Biochemist: The target is an acylphosphatase from Apocrita: MQAVDDPLCREPLISVEFEVFGKVQGVYFPKYVKDICLQLKICGWVKNSKTGTILGKMQGPRALVDQMAQWLTSVGSPGSEIHHCEFTNWETVTKQQYQGFMIRF

The starting nanobody, numbered sequentially along its chain, is: DVQLVESGGGLVQAGGSLRLSCAASGFTFSTYFEYWGRQAPGKGREWVSGIMVLIGYTAYASSVKGRFTISRDNAKNTLYLQMNNLKPEDTALYYCVKGATSGSSSSRSYFVNQYWGQGTQVTVSS

Predicted complex (target, then binder):
């Protein structure tokens, strides 16, 4: 493989769903997730759930998704208090299946 | 045996500088995000700075941007925090975190495990 100078081009593309628990709504959490994922070229979606959590799905190179997962688990938006974060439905994918990253309602 | 050991803390006057180190040992797996956090007495934990190891992307909390610099020595597997123009409000226990993830397509599961150091105390006097 030549002509690719992005060190992450050899990473598998993965898809994972997440749910963030804590004091995580009303603190612009979905906007921060969208903005960061767009900068990292991770696709997917995020929303405020009806049970007070943040729900979403993200797809991208493994290392970038790992970095976002760490942010979701430990950092979050300013003013948030993260109690824990769950990740489910991990799988490899052959391409990113969403155009960009969107906030759903 | 995975371990993170912070060093470089101490007592410093306002306006001074310190360089924190976080030495990692026993890691036999790749990680791509490492960060510094801090905790002042009677307050919650605050994220300070992180680095995406493979691409060199760095990020900072607004309270430290322009004053602190995160870096890494890949050969020594050591994370650094250069702290300049220190203020009394920077007084805290500083700790490093190295994340690891695991998962497989067969289990369809994904876990973030975090490895934490004990922390190193930074005290900034006026």
């Amino acid at each position: 493989m030549q002509a690719v100078d992005d060190p992450l081009c050899r990473e598998p593309l993965i898809s994972v769903e997440f749910e963030v628990f804590g004091k995580v709504q009303g603190v612009y959490f979905p906007k921060y997730v969208k903005d960061i994922c767009l900068q990292l070229k991770i696709c997917g979606w995020v929303k405020n759930s009806k049970t007070g959590t943040i729900l979403g799905k993200m797809q991208g190179p493994r290392a970038l998704v790992d970095q976002m997962a760490q942010w979701l688990t430990s950092v979050g938006s300013p003013g948030s208090e993260i109690h824990h974060c769950e990740f489910t439905n991990w799988e490899t994918v052959t391409k990113q299946q969403y155009q960009g990253f969107m906030i759903r309602f | 045996d995975v371990q993170l050991v912070e060093s470089g803390g101490g007592l410093v006057q306002a306006g001074g500088s310190l360089r924190l180190s976080c030495a990692a040992s026993g890691f036999t797996f790749s990680t791509y995000f490492e960060y510094w956090g801090r905790q002042a007495p009677g307050k919650g934990r605050e994220w300070v700075s992180g680095i995406m190891v493979l691409i060199g992307y760095t990020a900072y909390a607004s309270s430290v941007k322009g004053r602190f610099t995160i870096s890494r020595d890949n050969a020594k597997n050591t994370l650094y925090l250069q702290m300049n123009n220190l203020k009394p409000e920077d007084t805290a226990l500083y700790y490093c975190v190295k994340g690891a993830t695991s998962g497989s397509s067969s289990s369809r599961s994904y876990f973030v495990n975090q490895y934490w150091g004990q922390g190193t105390q930074v005290t900034v006097s006026s």

All structures and shifts in binding here are computed predictions, not measurements.

What do p.Tyr35Thr in the binder's CDR1 and p.Ile55Phe in CDR2 do?

Structural biologist: They are predicted to diminish binding. Neither design can be placed reliably on the target, so contacts offer no explanation. The start remains the running best.

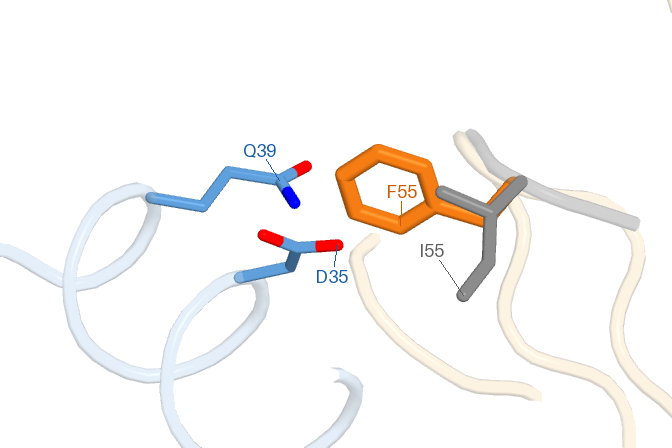
The p.Ile55Phe change near target Asp35 and Gln39, with the old side chain gray, the new one orange and target residues blue. These views use one predicted model apiece and draw its polar contacts as dashes; the discussion ignores those that don't recur across predictions.

Biochemist: What about p.Tyr32Ser in CDR1 with p.Tyr110Ala in CDR3?

Structural biologist: Predicted binding is weaker, again without a dependable arrangement to interpret. Both changes are dropped.

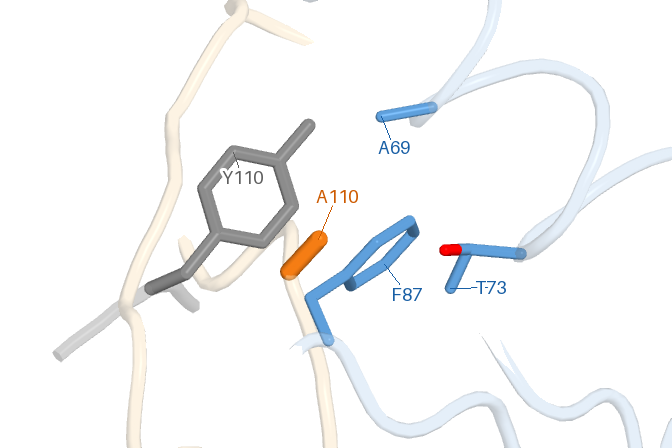
The p.Tyr110Ala change near target Ala69, Thr73 and Phe87.

Biochemist: And p.Gly99Leu with p.Tyr110Lys, both in CDR3?

Structural biologist: The modelled interaction gets weaker. The binder's placement is still too uncertain to say why, and the start stays.

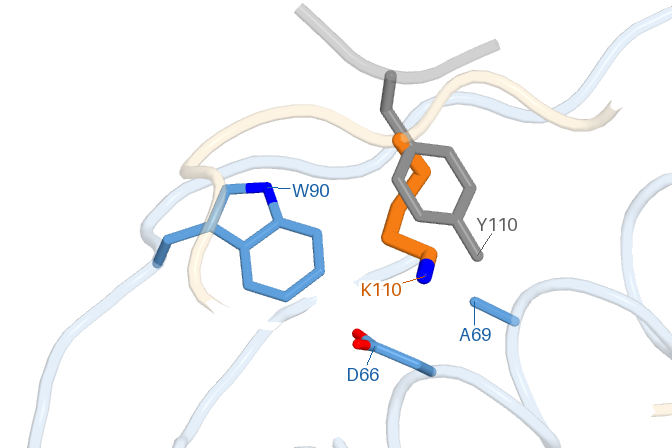
The p.Tyr110Lys change near target Asp66, Ala69 and Trp90.

Biochemist: How do p.Ser109Thr and p.Tyr110Leu fare?

Structural biologist: They are predicted to boost binding, and this variant becomes the running best. A defined interface appears: binder Leu110 forms a backbone-to-backbone hydrogen bond with target Phe87, in a strand, and rests against that residue and Trp90. Binder Thr109 only grazes them. Leucine's flexible, nonpolar side chain may suit this aromatic patch, although either change could be responsible.

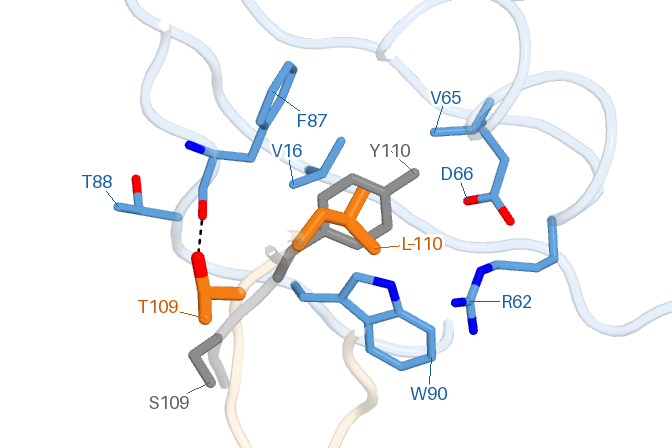
The p.Tyr110Leu and p.Ser109Thr changes near target Phe87, Thr88 and Trp90.

Biochemist: From there, what follows from p.Phe33His in CDR1 and p.Gly103Ser in CDR3?

Structural biologist: Predicted binding is weaker, so neither is kept. Binder Phe33 lies against Gln70, Trp71 and Val75 on a target helix, and the Gly103 backbone bonds to target Arg62. The variant has no reliable placement, perhaps because histidine is too polar for that helical patch.

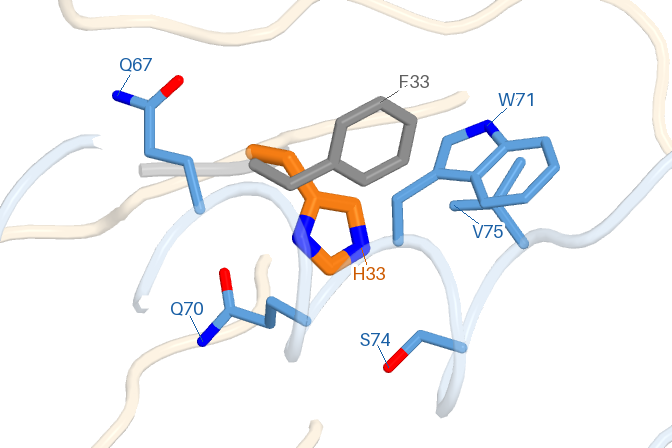
The p.Phe33His change near target Gln70, Trp71 and Val75.

Biochemist: What about p.Tyr32Phe with p.Phe33Leu?

Structural biologist: Predicted binding is essentially unchanged, and the running best stands. Binder Phe32 keeps tyrosine's contacts with target Ala63, Asp66, Gln67 and Gln70, suggesting the hydroxyl is dispensable. Binder Leu33 loses target Trp71 and Val75, and Leu110 loses its backbone bond, so the contacts don't explain the tie.

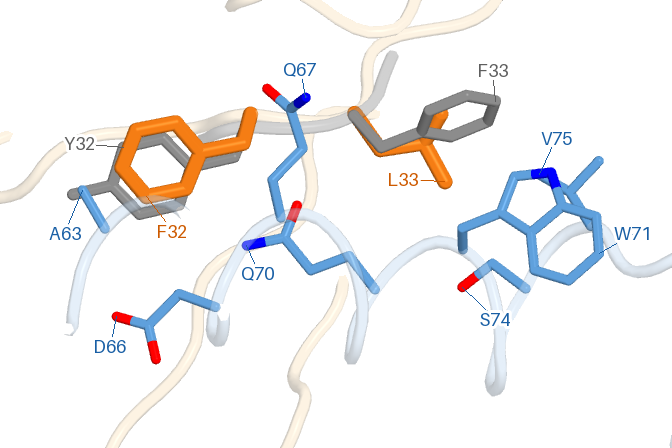
The p.Tyr32Phe and p.Phe33Leu changes near target Asp66, Gln67, Gln70 and Trp71.

Biochemist: And p.Tyr32Ile with p.Arg108Asn in CDR3?

Structural biologist: The modelled interaction gets much weaker, and both are discarded. In the running best, Tyr32 lies along the target helix and Arg108 pairs its backbone with target loop residues Asn89 and Trp90. The variant's placement is uncertain, so either site could be at fault.

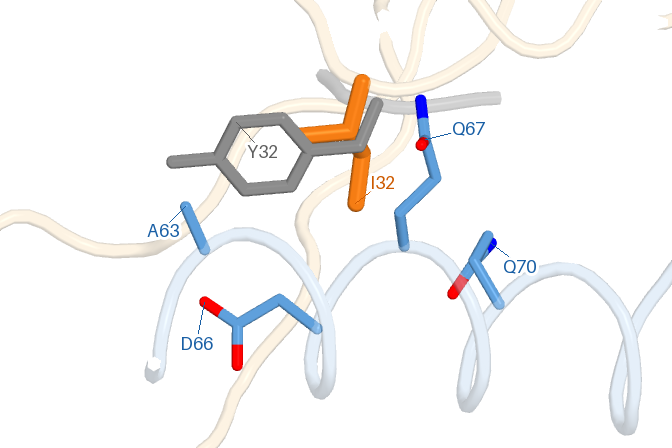
The p.Tyr32Ile change near target Ala63, Asp66, Gln67 and Gln70.

Biochemist: What happens with p.Ile55Gly and p.Leu110Gly?

Structural biologist: They are predicted to diminish binding sharply, so the running best holds. Glycine removes the side chains that meet target Leu40 and the Phe87 and Trp90 patch, respectively. Lost nonpolar contact and looser loops could explain why no dependable complex emerges.

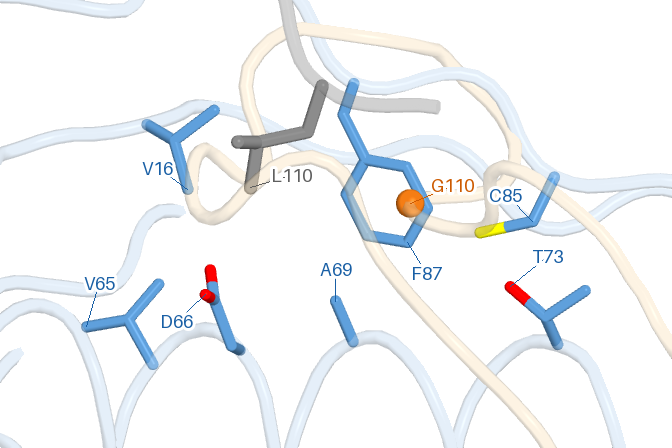
The p.Leu110Gly change near target Val65, Ala69 and Phe87.

Biochemist: What happens with p.Gly103Tyr and p.Arg108Lys?

Structural biologist: Predicted binding is much stronger, making this the running best. Where glycine offers just a backbone bond to target Arg62, Tyr103 nestles against target Ile14, Arg62, Asp66 and Trp90 and hydrogen-bonds to Asp66. Binder Lys108 keeps the backbone pairing and adds contact with target Trp90, to which binder Ser104 and Thr109 gain backbone bonds. A few contacts go, including the bond from binder Tyr32 to target Gln70. A ring with a polar tip plausibly suits this mixed surface, but lysine may contribute too.

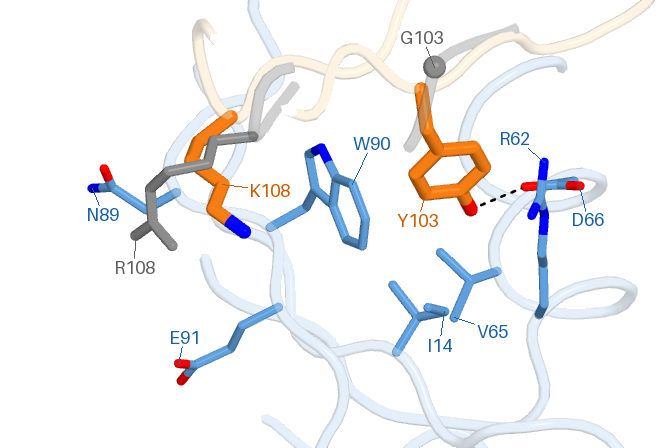
The p.Arg108Lys and p.Gly103Tyr changes near target Ile14, Arg62, Asp66 and Trp90.

Biochemist: How about p.Tyr32Thr with p.Thr109Ser?

Structural biologist: The modelled interaction gets weaker, and neither carries forward. Binder Thr32 merely brushes target Asp66, whereas tyrosine covers Ala63, Asp66 and Gln67. Binder Ser109, lacking threonine's methyl group, loses target Thr88. Both replacements may be too small.

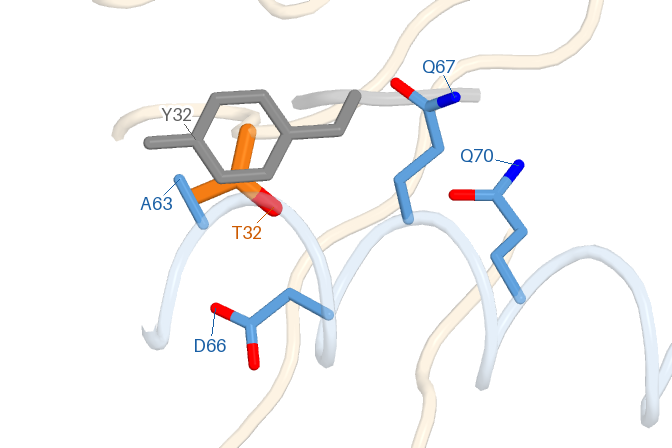
The p.Tyr32Thr change near target Ala63, Asp66 and Gln67.

Biochemist: And p.Ile55Asn with p.Leu110Trp?

Structural biologist: Predicted binding is far weaker, so both are dropped. No trustworthy placement remains. Asparagine may be too polar beside target Leu40, and tryptophan too bulky for leucine's place against target Ala69 and Phe87.

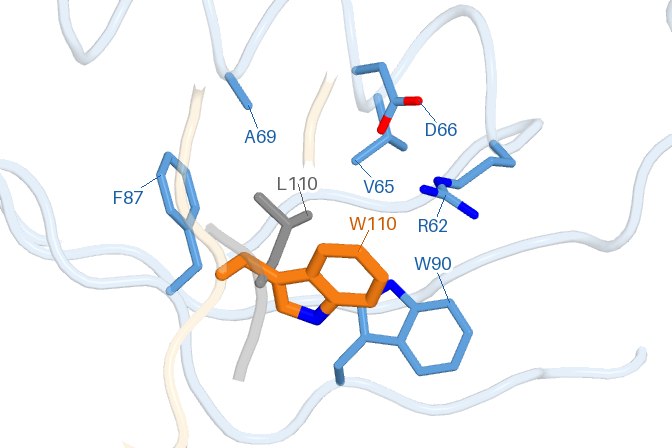
The p.Leu110Trp change near target Ala69, Phe87 and Trp90.

Biochemist: What do p.Phe33Asp and p.Leu110Ile do?

Structural biologist: They are predicted to diminish binding greatly and are set aside. The geometry becomes uncertain. A charge replacing the ring beside target Trp71 and Val75 is probably costly, and isoleucine's branching may fit target Phe87 less well.

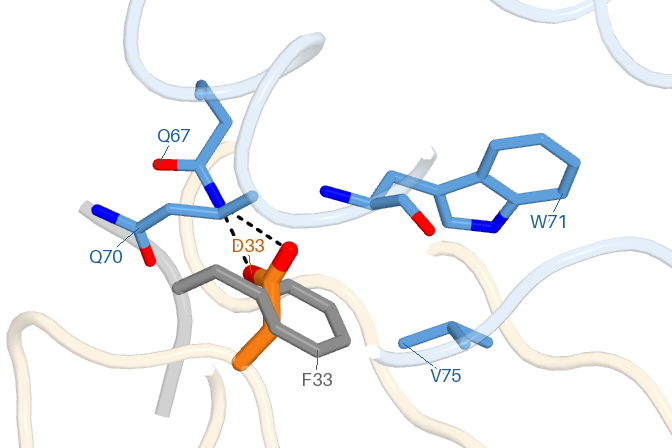
The p.Phe33Asp change near target Gln70, Trp71 and Val75.

Biochemist: What about p.Tyr32Asn with p.Tyr103Phe?

Structural biologist: The modelled interaction gets much weaker, so both tyrosines stay. Binder Phe103 retains target Arg62 and Trp90 but loses Ile14 and Asp66, including the hydrogen bond. That suggests the hydroxyl matters, although binder Asn32 also gives up contacts, keeping only target Gln67.

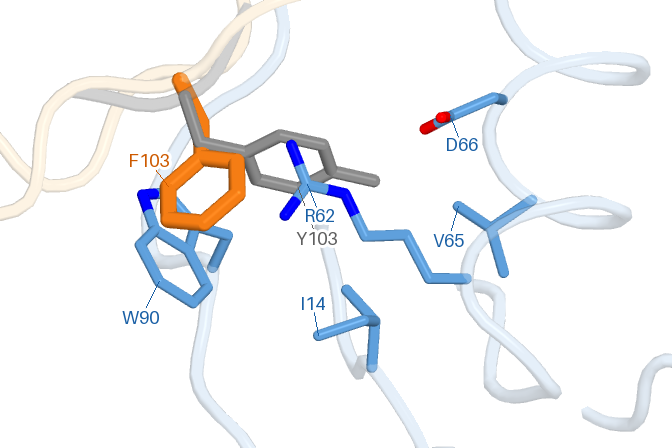
The p.Tyr103Phe change near target Ile14, Arg62, Asp66 and Trp90.

Biochemist: And if p.Tyr103Phe comes with p.Phe33Asp?

Structural biologist: Predicted binding is again far weaker, leaving the running best in place. The binder cannot be positioned reliably, possibly because it lacks both the hydroxyl for target Asp66 and the ring for target Trp71 and Val75.

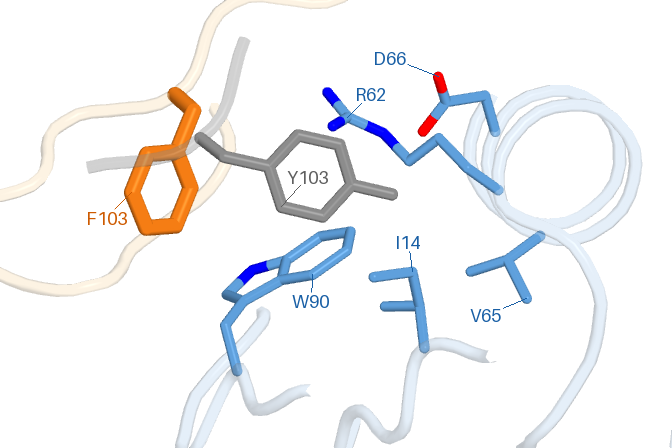
The p.Tyr103Phe change beside target Arg62, Val65, Asp66 and Trp90.

Biochemist: How does p.Tyr32Asn fare with p.Met52Ser in CDR2?

Structural biologist: The pair is predicted to diminish binding steeply and is not kept. Binder Met52 reaches target Ile36, Gln67 and Trp71, a span that short, polar serine probably cannot cover. The binder's Tyr32 ring also goes, and the resulting arrangement is unclear.

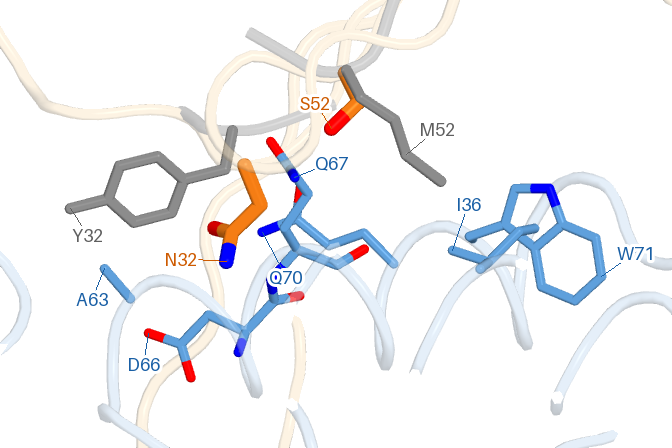
The p.Tyr32Asn and p.Met52Ser changes near target Ile36, Asp66, Gln67 and Trp71.

Biochemist: What about p.Val53His in CDR2 with p.Leu110Gln?

Structural biologist: Predicted binding is much weaker, so neither stays. Binder His53 loses valine's backbone bond to target Gln67 and finds no lasting partner, while neighboring Leu54 loses contacts too. Binder Gln110 keeps the backbone pairing with target Phe87, loses Ala69 and adds hydrogen bonds to Asp66 and Trp90. These bonds may not repay the disturbance to CDR2 or the cost of stripping water from an amide.

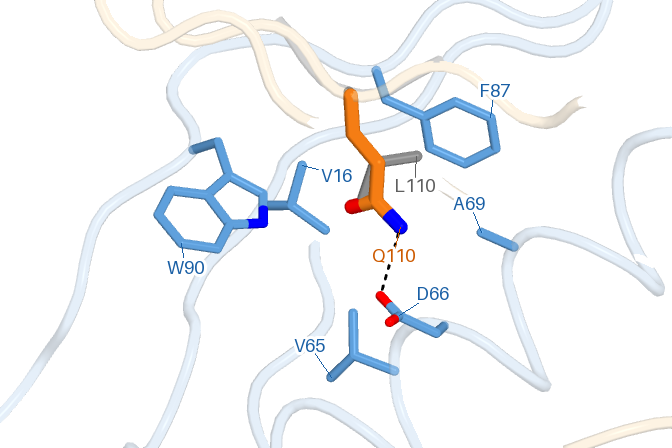
The p.Leu110Gln change near target Asp66, Ala69, Phe87 and Trp90.

Biochemist: And p.Thr31Asn in CDR1 with p.Leu54Ile?

Structural biologist: The modelled interaction gets stronger, and this variant becomes the running best. Binder Asn31 makes a backbone bond to target Gln67, where threonine has no consistent contact. Binder Ile54 only skims target Leu64 and Gln67, giving up leucine's closer fit and backbone bond, and Tyr32 also loses contacts. However, binder Met52 gains target Leu40, and binder Tyr57 meets target Ile36 and hydrogen-bonds to Trp71. The benefit may come from the loops settling differently.

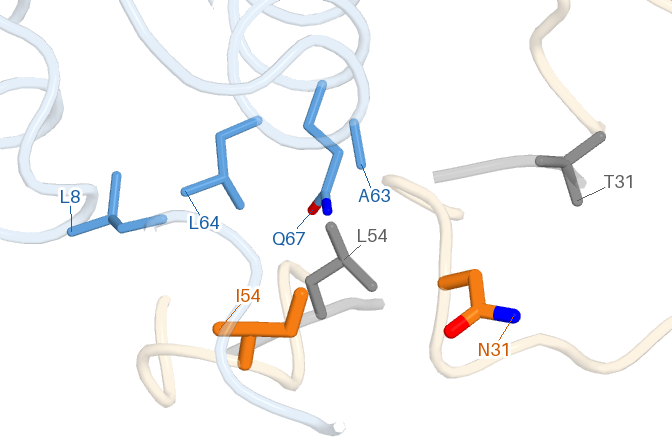
The p.Leu54Ile and p.Thr31Asn changes near target Ala63, Leu64 and Gln67.

Biochemist: What do p.Gly99Leu and p.Ser105Tyr do in CDR3?

Structural biologist: They are predicted to diminish binding and are dropped. The larger side chains turn glancing contacts with target Gln70 and Trp90, respectively, into closer ones, and binder Tyr32 and Phe33 regain contacts. Yet binder Asn31 and Tyr57 lose their hydrogen bonds, and Met52 loses target Leu40. Added bulk may shift the other loops.

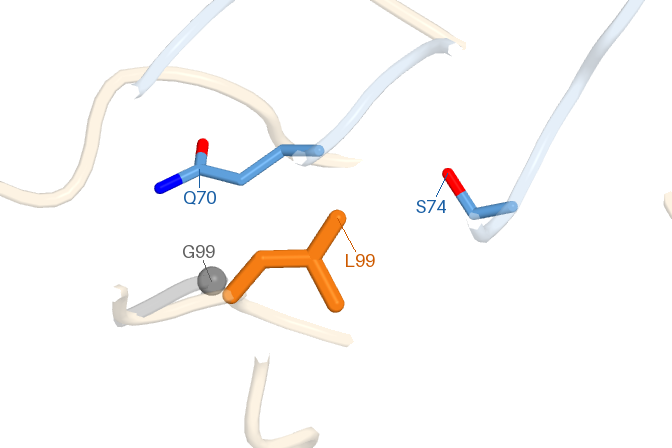
The p.Gly99Leu change near target Gln70 and Ser74.

Biochemist: Which design is best overall?

Structural biologist: The one carrying p.Thr31Asn, p.Leu54Ile, p.Gly103Tyr, p.Arg108Lys, p.Ser109Thr and p.Tyr110Leu. Its predicted binding is much stronger than the start's, with moderate confidence in the interface.

Its sequence is: DVQLVESGGGLVQAGGSLRLSCAASGFTFSNYFEYWGRQAPGKGREWVSGIMVIIGYTAYASSVKGRFTISRDNAKNTLYLQMNNLKPEDTALYYCVKGATSYSSSSKTLFVNQYWGQGTQVTVSS

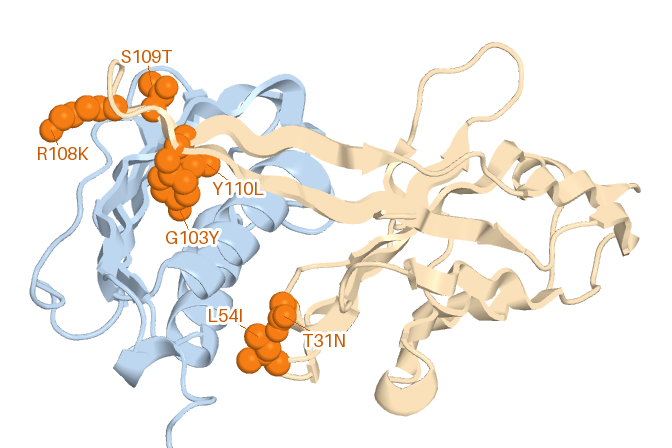
The whole final complex, with the target pale blue, the binder pale orange and side chains that differ from the start as orange spheres.

Biochemist: So what does this target want from a binder?

Structural biologist: The predictions favor a CDR3 whose backbone, at positions 108 to 110, bonds along target Phe87 to Trp90. They favor a medium-sized nonpolar leucine at 110, threonine at 109, and tyrosine at 103, offering a ring to target Trp90 and a hydroxyl to Asp66.

Against the target helices, they favor aromatic residues at binder 32 and 33, although leucine at 33 is tolerated alongside Phe32. Nonpolar side chains at binder 52 and 55 cover target Ile36, Leu40 and Trp71, supported by hydrogen bonds from binder Asn31 and Tyr57.

They disfavor losing the ring at binder 32, polar residues at 33, 52 or 55, replacing Leu110, and adding bulk at 99 and 105 together. Since every variant combines two changes, each single-position preference remains an inference.